# Ranked variants of a minibinder against Mlr0480

The target is the Mlr0480 protein from Hyphomicrobiales.

Target sequence: MKPHVRAAVAAIALSHSSGRNVSSVYSYSELKYVNIDASVQGNVVDAYDYNNSCHIDGTLPSLYHYGQNSHIDLQPQSGGQYDGYDYGSNSHFELTVSGNSAELYDYGEGGFFSFST

Starting binder sequence: SLAEQEAALQAEEDRLRRRMYSVRDRNRAAGGRDPALKAQLADVLDQLADVKHALFDVREARRQ

A model of the two together, with the target as the first chain:
């Protein structure tokens, strides 16, 4: 997955899990804030990545990322767990949300990526 | 029918995901360094990706 796509799905999962809007996430792998508005009402997602000027929307688990012009599956599980697939990079991923933190495992890159809001 | 194809692919995705979790959990318990479990995990992930792409195509065909 591309770094900005990882940050976007992390922001959406953080918003979905907390029931609150997210205005940015800190990427521990990039050592910077990523400015992403994420709003999730039930399973309806409306997000905007200001760093890349691209929209992400849909109804979970089915999202569309307008920056990469491809779908993303983000399936909620129990306990802040999410299963994902990025059709843009043909990569499985998993997300775990705990409080204000998200940890993503990217099966395409073979590594963990951590975010906080 | 496309509806029957979608239902079959969804069931196969669910089966493969459960298998993927089982292999992943065993691989993590073994410290992530068991070559046989790493190979099984790669295989189930490849099959799961194939099913997800097939399911996407069926859903797109049904929207038309």
């Amino acid at each position: 997955m591309k770094p900005h796509v990882r940050a976007a799905v992390a922001a959406i999962a953080l918003s979905h899990s907390s029931g609150r809007n997210v205005s940015s996430v800190y990427s521990y792998s990039e050592l910077k804030y990523v400015n992403i508005d994420a709003s999730v009402q039930g399973n309806v997602v409306d997000a905007y990545d200001y760093n890349n000027s691209c929209h992400i929307d849909g109804t979970l688990p089915s999202l569309y990322h307008y920056g990469q012009n491809s779908h993303i599956d983000l399936q909620p599980q129990s306990g802040g767990q999410y299963d994902g697939y990025d059709y843009g990079s043909n990569s499985h991923f998993e997300l775990t949300v705990s409080g204000n933190s998200a940890e993503l495992y990217d099966y395409g890159e073979g590594g963990f990526f951590s975010f906080s809001t | 029918s496309l509806a029957e194809q979608e239902a079959a692919l969804q069931a196969e995705e669910d089966r493969l995901r459960r298998r993927m979790y089982s292999v992943r959990d065993r691989n993590r318990a073994a410290g992530g360094r068991d070559p046989a479990l790493k190979a099984q995990l790669a295989d189930v992930l490849d099959q799961l990706a194939d099913v997800k792409h097939a399911l996407f195509d069926v859903r797109e065909a049904r929207r038309q």

All structures and binding outcomes reported here are computed predictions, not measurements.

## 1. Met20 to Phe

Swapping Met20 to Phe, in binder helix 1, rates as a winner for predicted binding, far ahead of the starting design. Methionine only grazes target Glu94 and Tyr107, whereas phenylalanine rests against both. The broad, rigid ring probably covers this surface better than a flexible chain. This mutant becomes the incumbent.

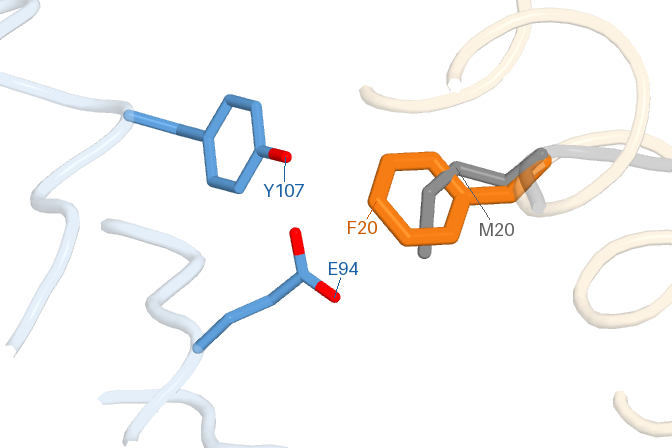
Met20 to Phe, with the old side chain gray, the new one orange, and target Glu94 and Tyr107 blue. In every panel, a dashed line is a polar contact in that particular model; only those that persist from model to model count as bonds in the text.

## 2. Tyr21 to Arg and Phe56 to Met

Modelling suggests that Tyr21 to Arg (helix 1) with Phe56 to Met (helix 2) enhances recognition of the target. Arg21 replaces a hydrogen bond and packing against target Asp83 with a salt bridge, while Met56 preserves contact with target His71 and Tyr87. Binder Lys52 also gains packing against target Tyr87, and binder Arg17 loses its packing against Asp83. The charge pair may help, but neither swap is tested alone. Both are carried forward.

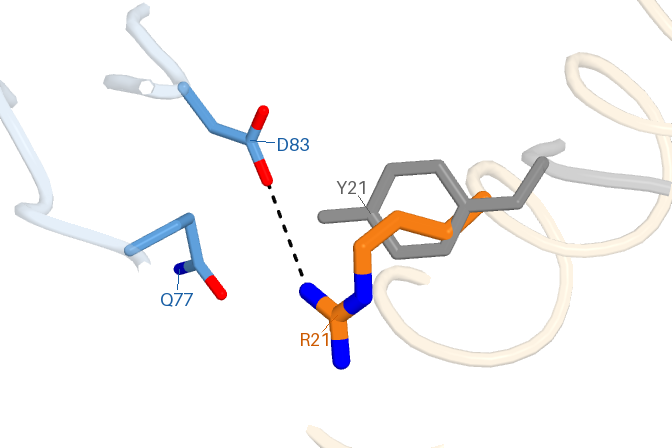
Tyr21 to Arg, with target Gln77 and Asp83.

## 3. Arg17 to Tyr

The effect of Arg17 to Tyr, in helix 1, is to raise predicted affinity. Arginine merely brushes target Gln75 and Gln77, but tyrosine settles against target Asp83, plausibly adding a packing surface beside the salt bridge from binder Arg21. Tyr17 joins the incumbent.

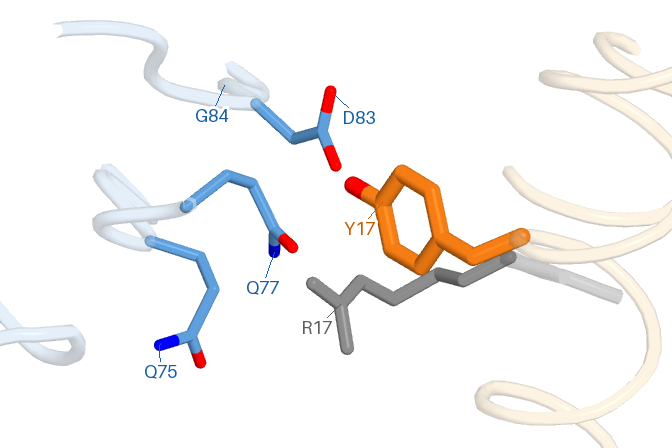
Arg17 to Tyr, with target Gln75, Gln77, Asp83 and Gly84.

## 4. Glu13 to Tyr

Glu13 to Tyr, in helix 1, produces much weaker predicted binding. Glutamate lies near the similarly charged target Asp73, so removing it might seem helpful. However, tyrosine finds no lasting partner, the binder shifts, and its Arg21 loses the salt bridge to target Asp83. That rearrangement may outweigh any relief from repulsion. The incumbent stands.

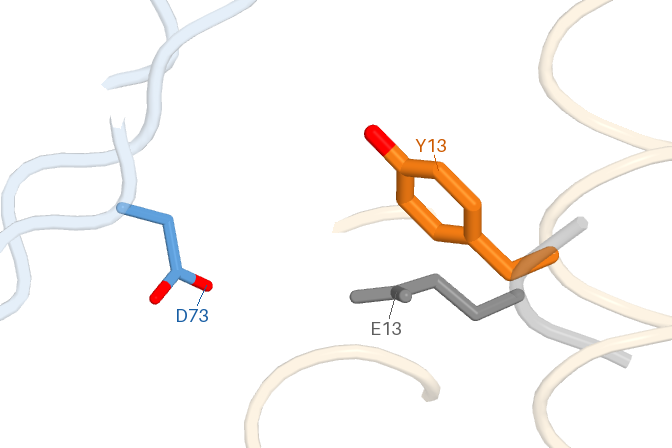
Glu13 to Tyr, with target Asp73.

## 5. Arg21 to Leu and His53 to Met

Arg21 to Leu (helix 1) with His53 to Met (helix 2) rates as a heavy loss for predicted binding. In the incumbent, Arg21 pairs with target Asp83, and His53 hydrogen-bonds to target Tyr85 and Asn90. Nonpolar replacements are poorly suited to either role, but the mutant cannot be placed reliably on the target, so its contacts are unknown. Neither swap is kept.

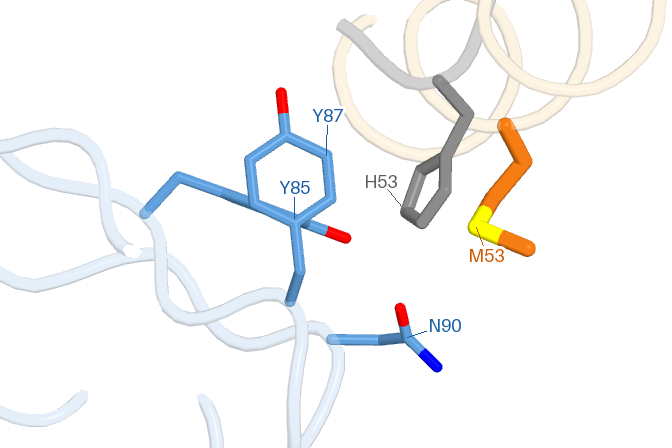
His53 to Met, with target Tyr85, Tyr87 and Asn90.

## 6. Arg19 to Gln and Lys52 to Arg

The model suggests that Arg19 to Gln (helix 1) with Lys52 to Arg (helix 2) strongly hinders recognition. Position 19 makes no stable target contact in either form. Arg52 adds hydrogen bonds to target Tyr87 and His92, but its salt bridge moves from target Asp73 to Asp83, which binder Arg21 loses. Competition between the arginines may be responsible, although the swaps are not separated. Both are dropped.

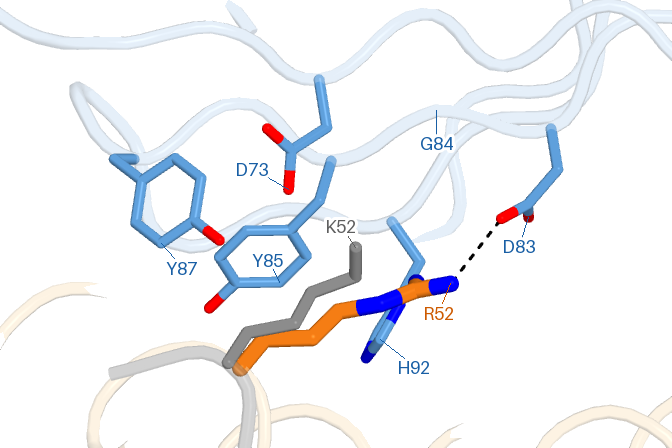
Lys52 to Arg, with target Asp73, Asp83, Tyr85, Tyr87 and His92.

## 7. Phe20 to Lys

The effect of Phe20 to Lys, in helix 1, is to lower predicted affinity sharply. Lysine forms salt bridges with target Asp83 and Glu94, and binder Arg24 also reaches Asp83, but packing against target Tyr107 disappears. Extra charge pairs apparently cannot replace the ring's fit. Phe20 stays.

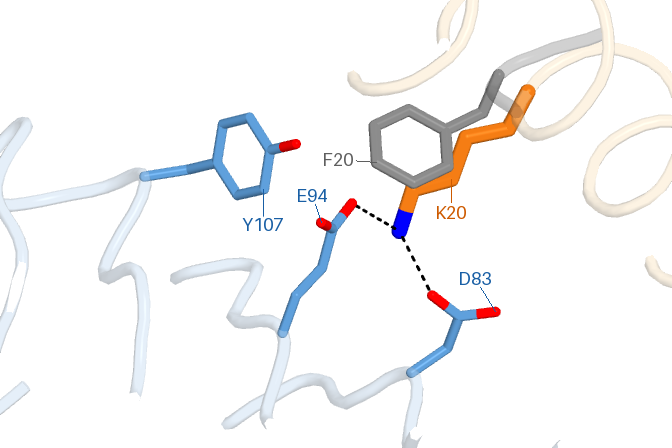
Phe20 to Lys, with target Asp83, Glu94 and Tyr107.

## 8. His53 to Ser and Met56 to Val

His53 to Ser with Met56 to Val, both in helix 2, produces far weaker predicted binding. The original pair contacts target His71, Tyr85, Tyr87 and Asn90. Shorter side chains may fail to reach these residues, and neither replacement favors a helix, but no dependable bound structure emerges to support either explanation. The incumbent is retained.

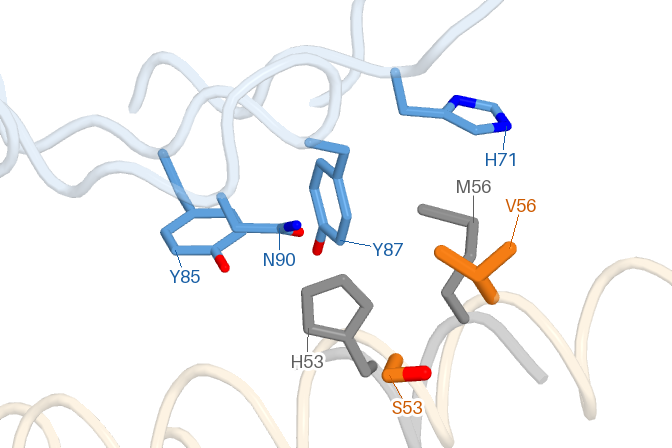
His53 to Ser and Met56 to Val, with target His71, Tyr85, Tyr87 and Asn90.

## 9. Arg28 to Met

Arg28 to Met, in helix 1, rates as roughly neutral for predicted binding. A salt bridge to target Glu94 is lost, and methionine makes no persistent contact in its place. The bridge seems dispensable, perhaps because binder Arg24 also pairs with Glu94. The incumbent keeps Arg28.

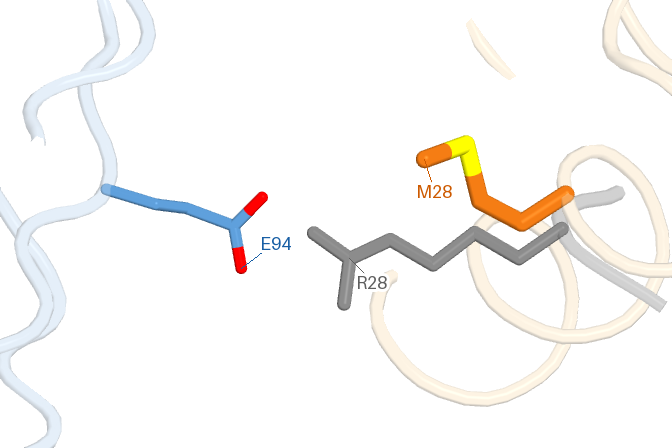
Arg28 to Met, with target Glu94.

## 10. Phe20 to Met and Ala49 to Met

Modelling suggests that Phe20 to Met (helix 1) with Ala49 to Met (helix 2) greatly hinders recognition. Met20 gives up the ring's packing against target Glu94 and Tyr107, while Met49 lies against target Tyr85 as alanine does. Mutant 1 points to the loss of phenylalanine as a likely contributor, leaving the share of Met49 unresolved. Neither swap is adopted.

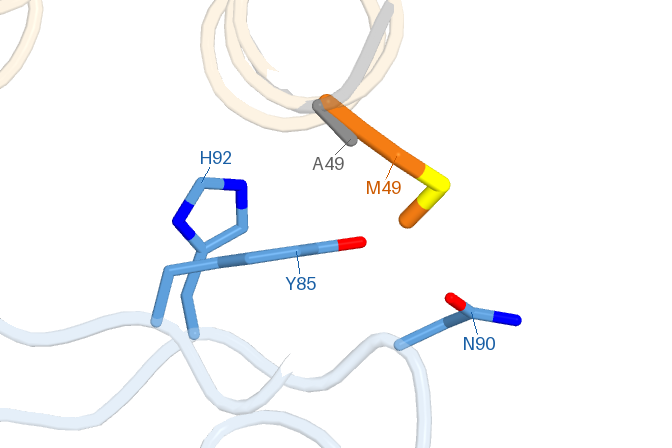
Ala49 to Met, with target Tyr85, Asn90 and His92.

## 11. Leu45 to Phe

The effect of Leu45 to Phe, in helix 2, is a steep fall in predicted affinity. Both residues make a backbone hydrogen bond to target His92 and pack against target His92 and Tyr107. Further along the helix, however, binder His53 loses its packing against target Tyr85, suggesting that the larger ring disturbs how the helix sits. Leu45 is retained.

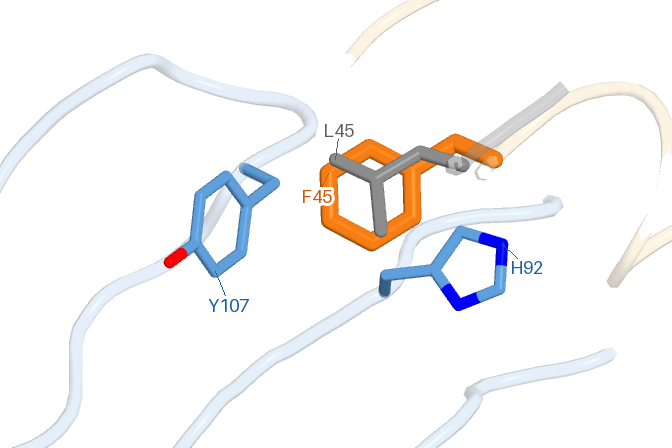
Leu45 to Phe, with target His92 and Tyr107.

## 12. Ala49 to Glu

Ala49 to Glu, in helix 2, produces much weaker computed binding. Alanine sits against target Tyr85, whereas glutamate only skims target Tyr85, Asn90 and His92. A longer, charged side chain probably fits poorly here, and a new backbone hydrogen bond between binder Lys52 and target Tyr87 does not compensate. The swap is discarded.

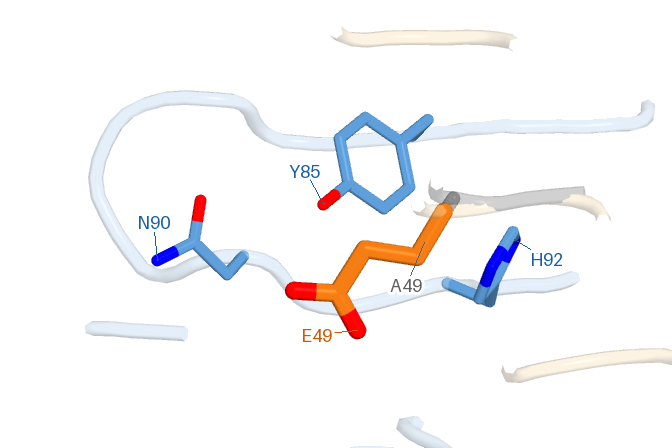
Ala49 to Glu, with target Tyr85, Asn90 and His92.

## 13. Ala49 to Leu

Ala49 to Leu rates as a large loss for predicted binding. No trustworthy complex is obtained, so the fate of the contact with target Tyr85 is unknown. Because charged and nonpolar replacements both fare badly, limited space is the simplest inference. Ala49 stays.

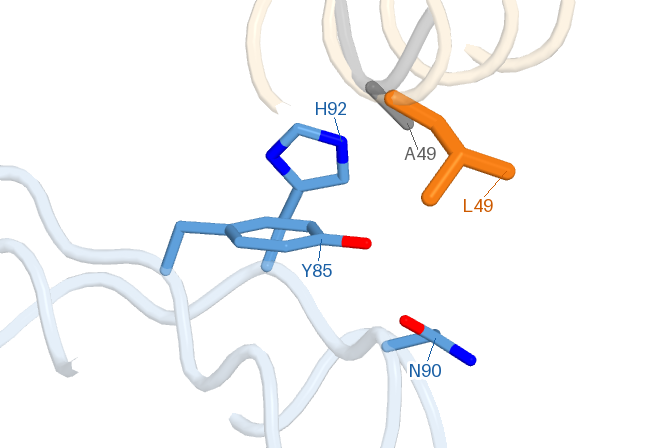
Ala49 to Leu, with target Tyr85, Asn90 and His92.

## 14. Gln5 to Ile

The model suggests that Gln5 to Ile, early in helix 1, leaves recognition essentially unaffected. Neither side chain holds a contact with the target, consistent with a position outside the interface. The incumbent keeps Gln5.

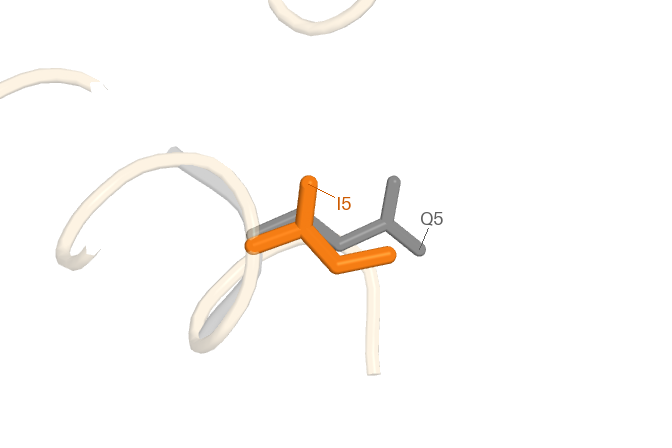
Gln5 to Ile, with no target residue near enough to draw.

## 15. His53 to Asn

The effect of His53 to Asn, in helix 2, is to lower predicted affinity greatly. Asparagine preserves the hydrogen bond to target Tyr85, but loses the one to target Asn90 and the packing against target Tyr85 and Tyr87. Polarity alone appears insufficient at this site. His53 is retained.

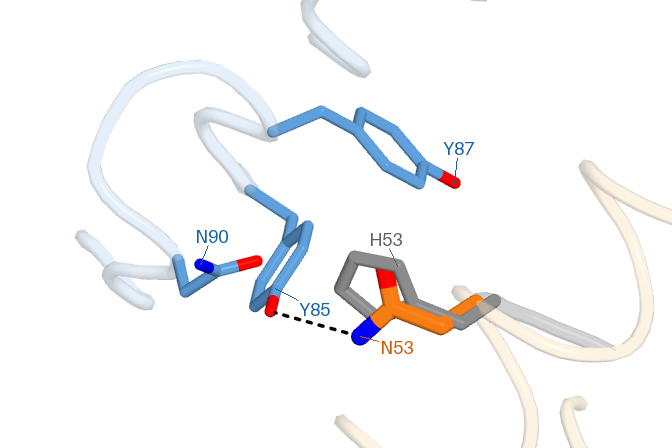
His53 to Asn, with target Tyr85, Tyr87 and Asn90.

## 16. Lys52 to Leu

Lys52 to Leu, in helix 2, produces weaker predicted binding. Leucine still lies against target Tyr85 and Tyr87 and adds a backbone hydrogen bond to the latter. It forfeits the salt bridge to target Asp73 and the packing against target His92, so lysine's charge and reach probably both matter. Lys52 stays.

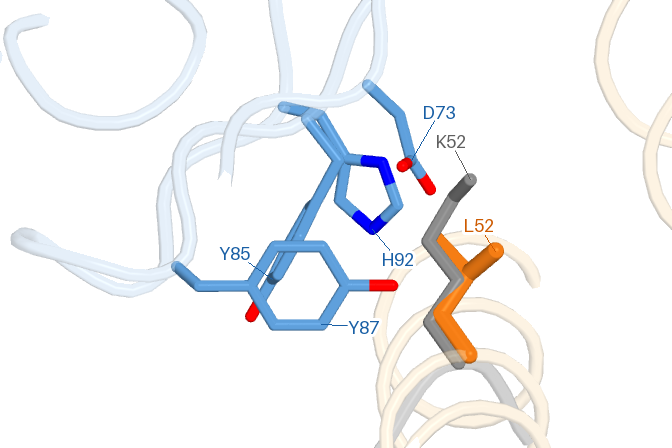
Lys52 to Leu, with target Asp73, Tyr85, Tyr87 and His92.

## 17. His53 to Leu

His53 to Leu, in helix 2, rates as a loss for predicted binding. Leucine keeps the packing against target Tyr87 but loses the contacts with target Tyr85 and Asn90. The penalty is smaller than with asparagine, hinting that packing is an important part of histidine's contribution. The incumbent is unchanged.

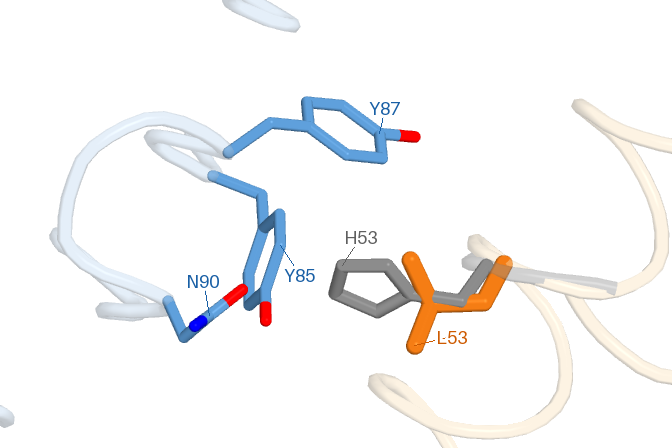
His53 to Leu, with target Tyr85, Tyr87 and Asn90.

## Final design and target preferences

The best design is mutant 3, which carries Arg17 to Tyr, Met20 to Phe, Tyr21 to Arg and Phe56 to Met. Its predicted binding is far better than that of the starting design, and its interface is modelled with confidence.

Final sequence: SLAEQEAALQAEEDRLYRRFRSVRDRNRAAGGRDPALKAQLADVLDQLADVKHALMDVREARRQ

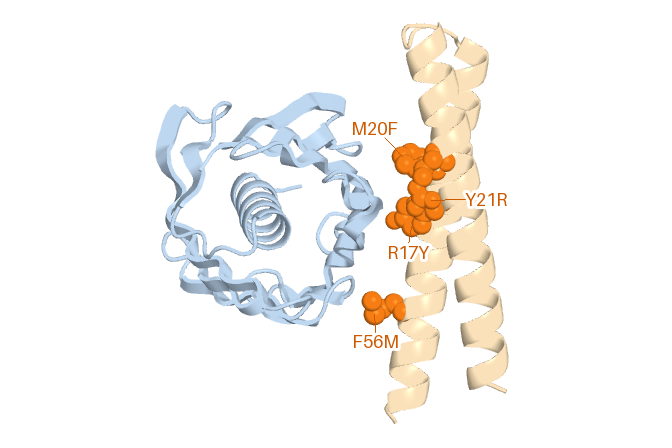
The final complex, with the target pale blue, the binder pale orange, and side chains that differ from the start as orange spheres.

On binder helix 1, the predictions favor an aromatic ring at position 20 against target Glu94 and Tyr107, and tyrosine at 17 against target Asp83. Binder Arg21 and Arg24 pair with Asp83 and Glu94 respectively, although neither is tested alone. Positions 5 and 28 tolerate the swaps tried.

On helix 2, they favor leucine at 45 against target His92 and Tyr107, a small residue at 49 against target Tyr85, and lysine at 52 to reach target Asp73. Histidine at 53 combines packing against target Tyr85 and Tyr87 with hydrogen bonds to target Tyr85 and Asn90. At 56, either methionine or phenylalanine covers target His71 and Tyr87.

The predictions disfavor added bulk at binder positions 45 and 49, tyrosine at 13, and replacing Phe20, Lys52 or His53, even when the replacement offers new salt bridges or hydrogen bonds.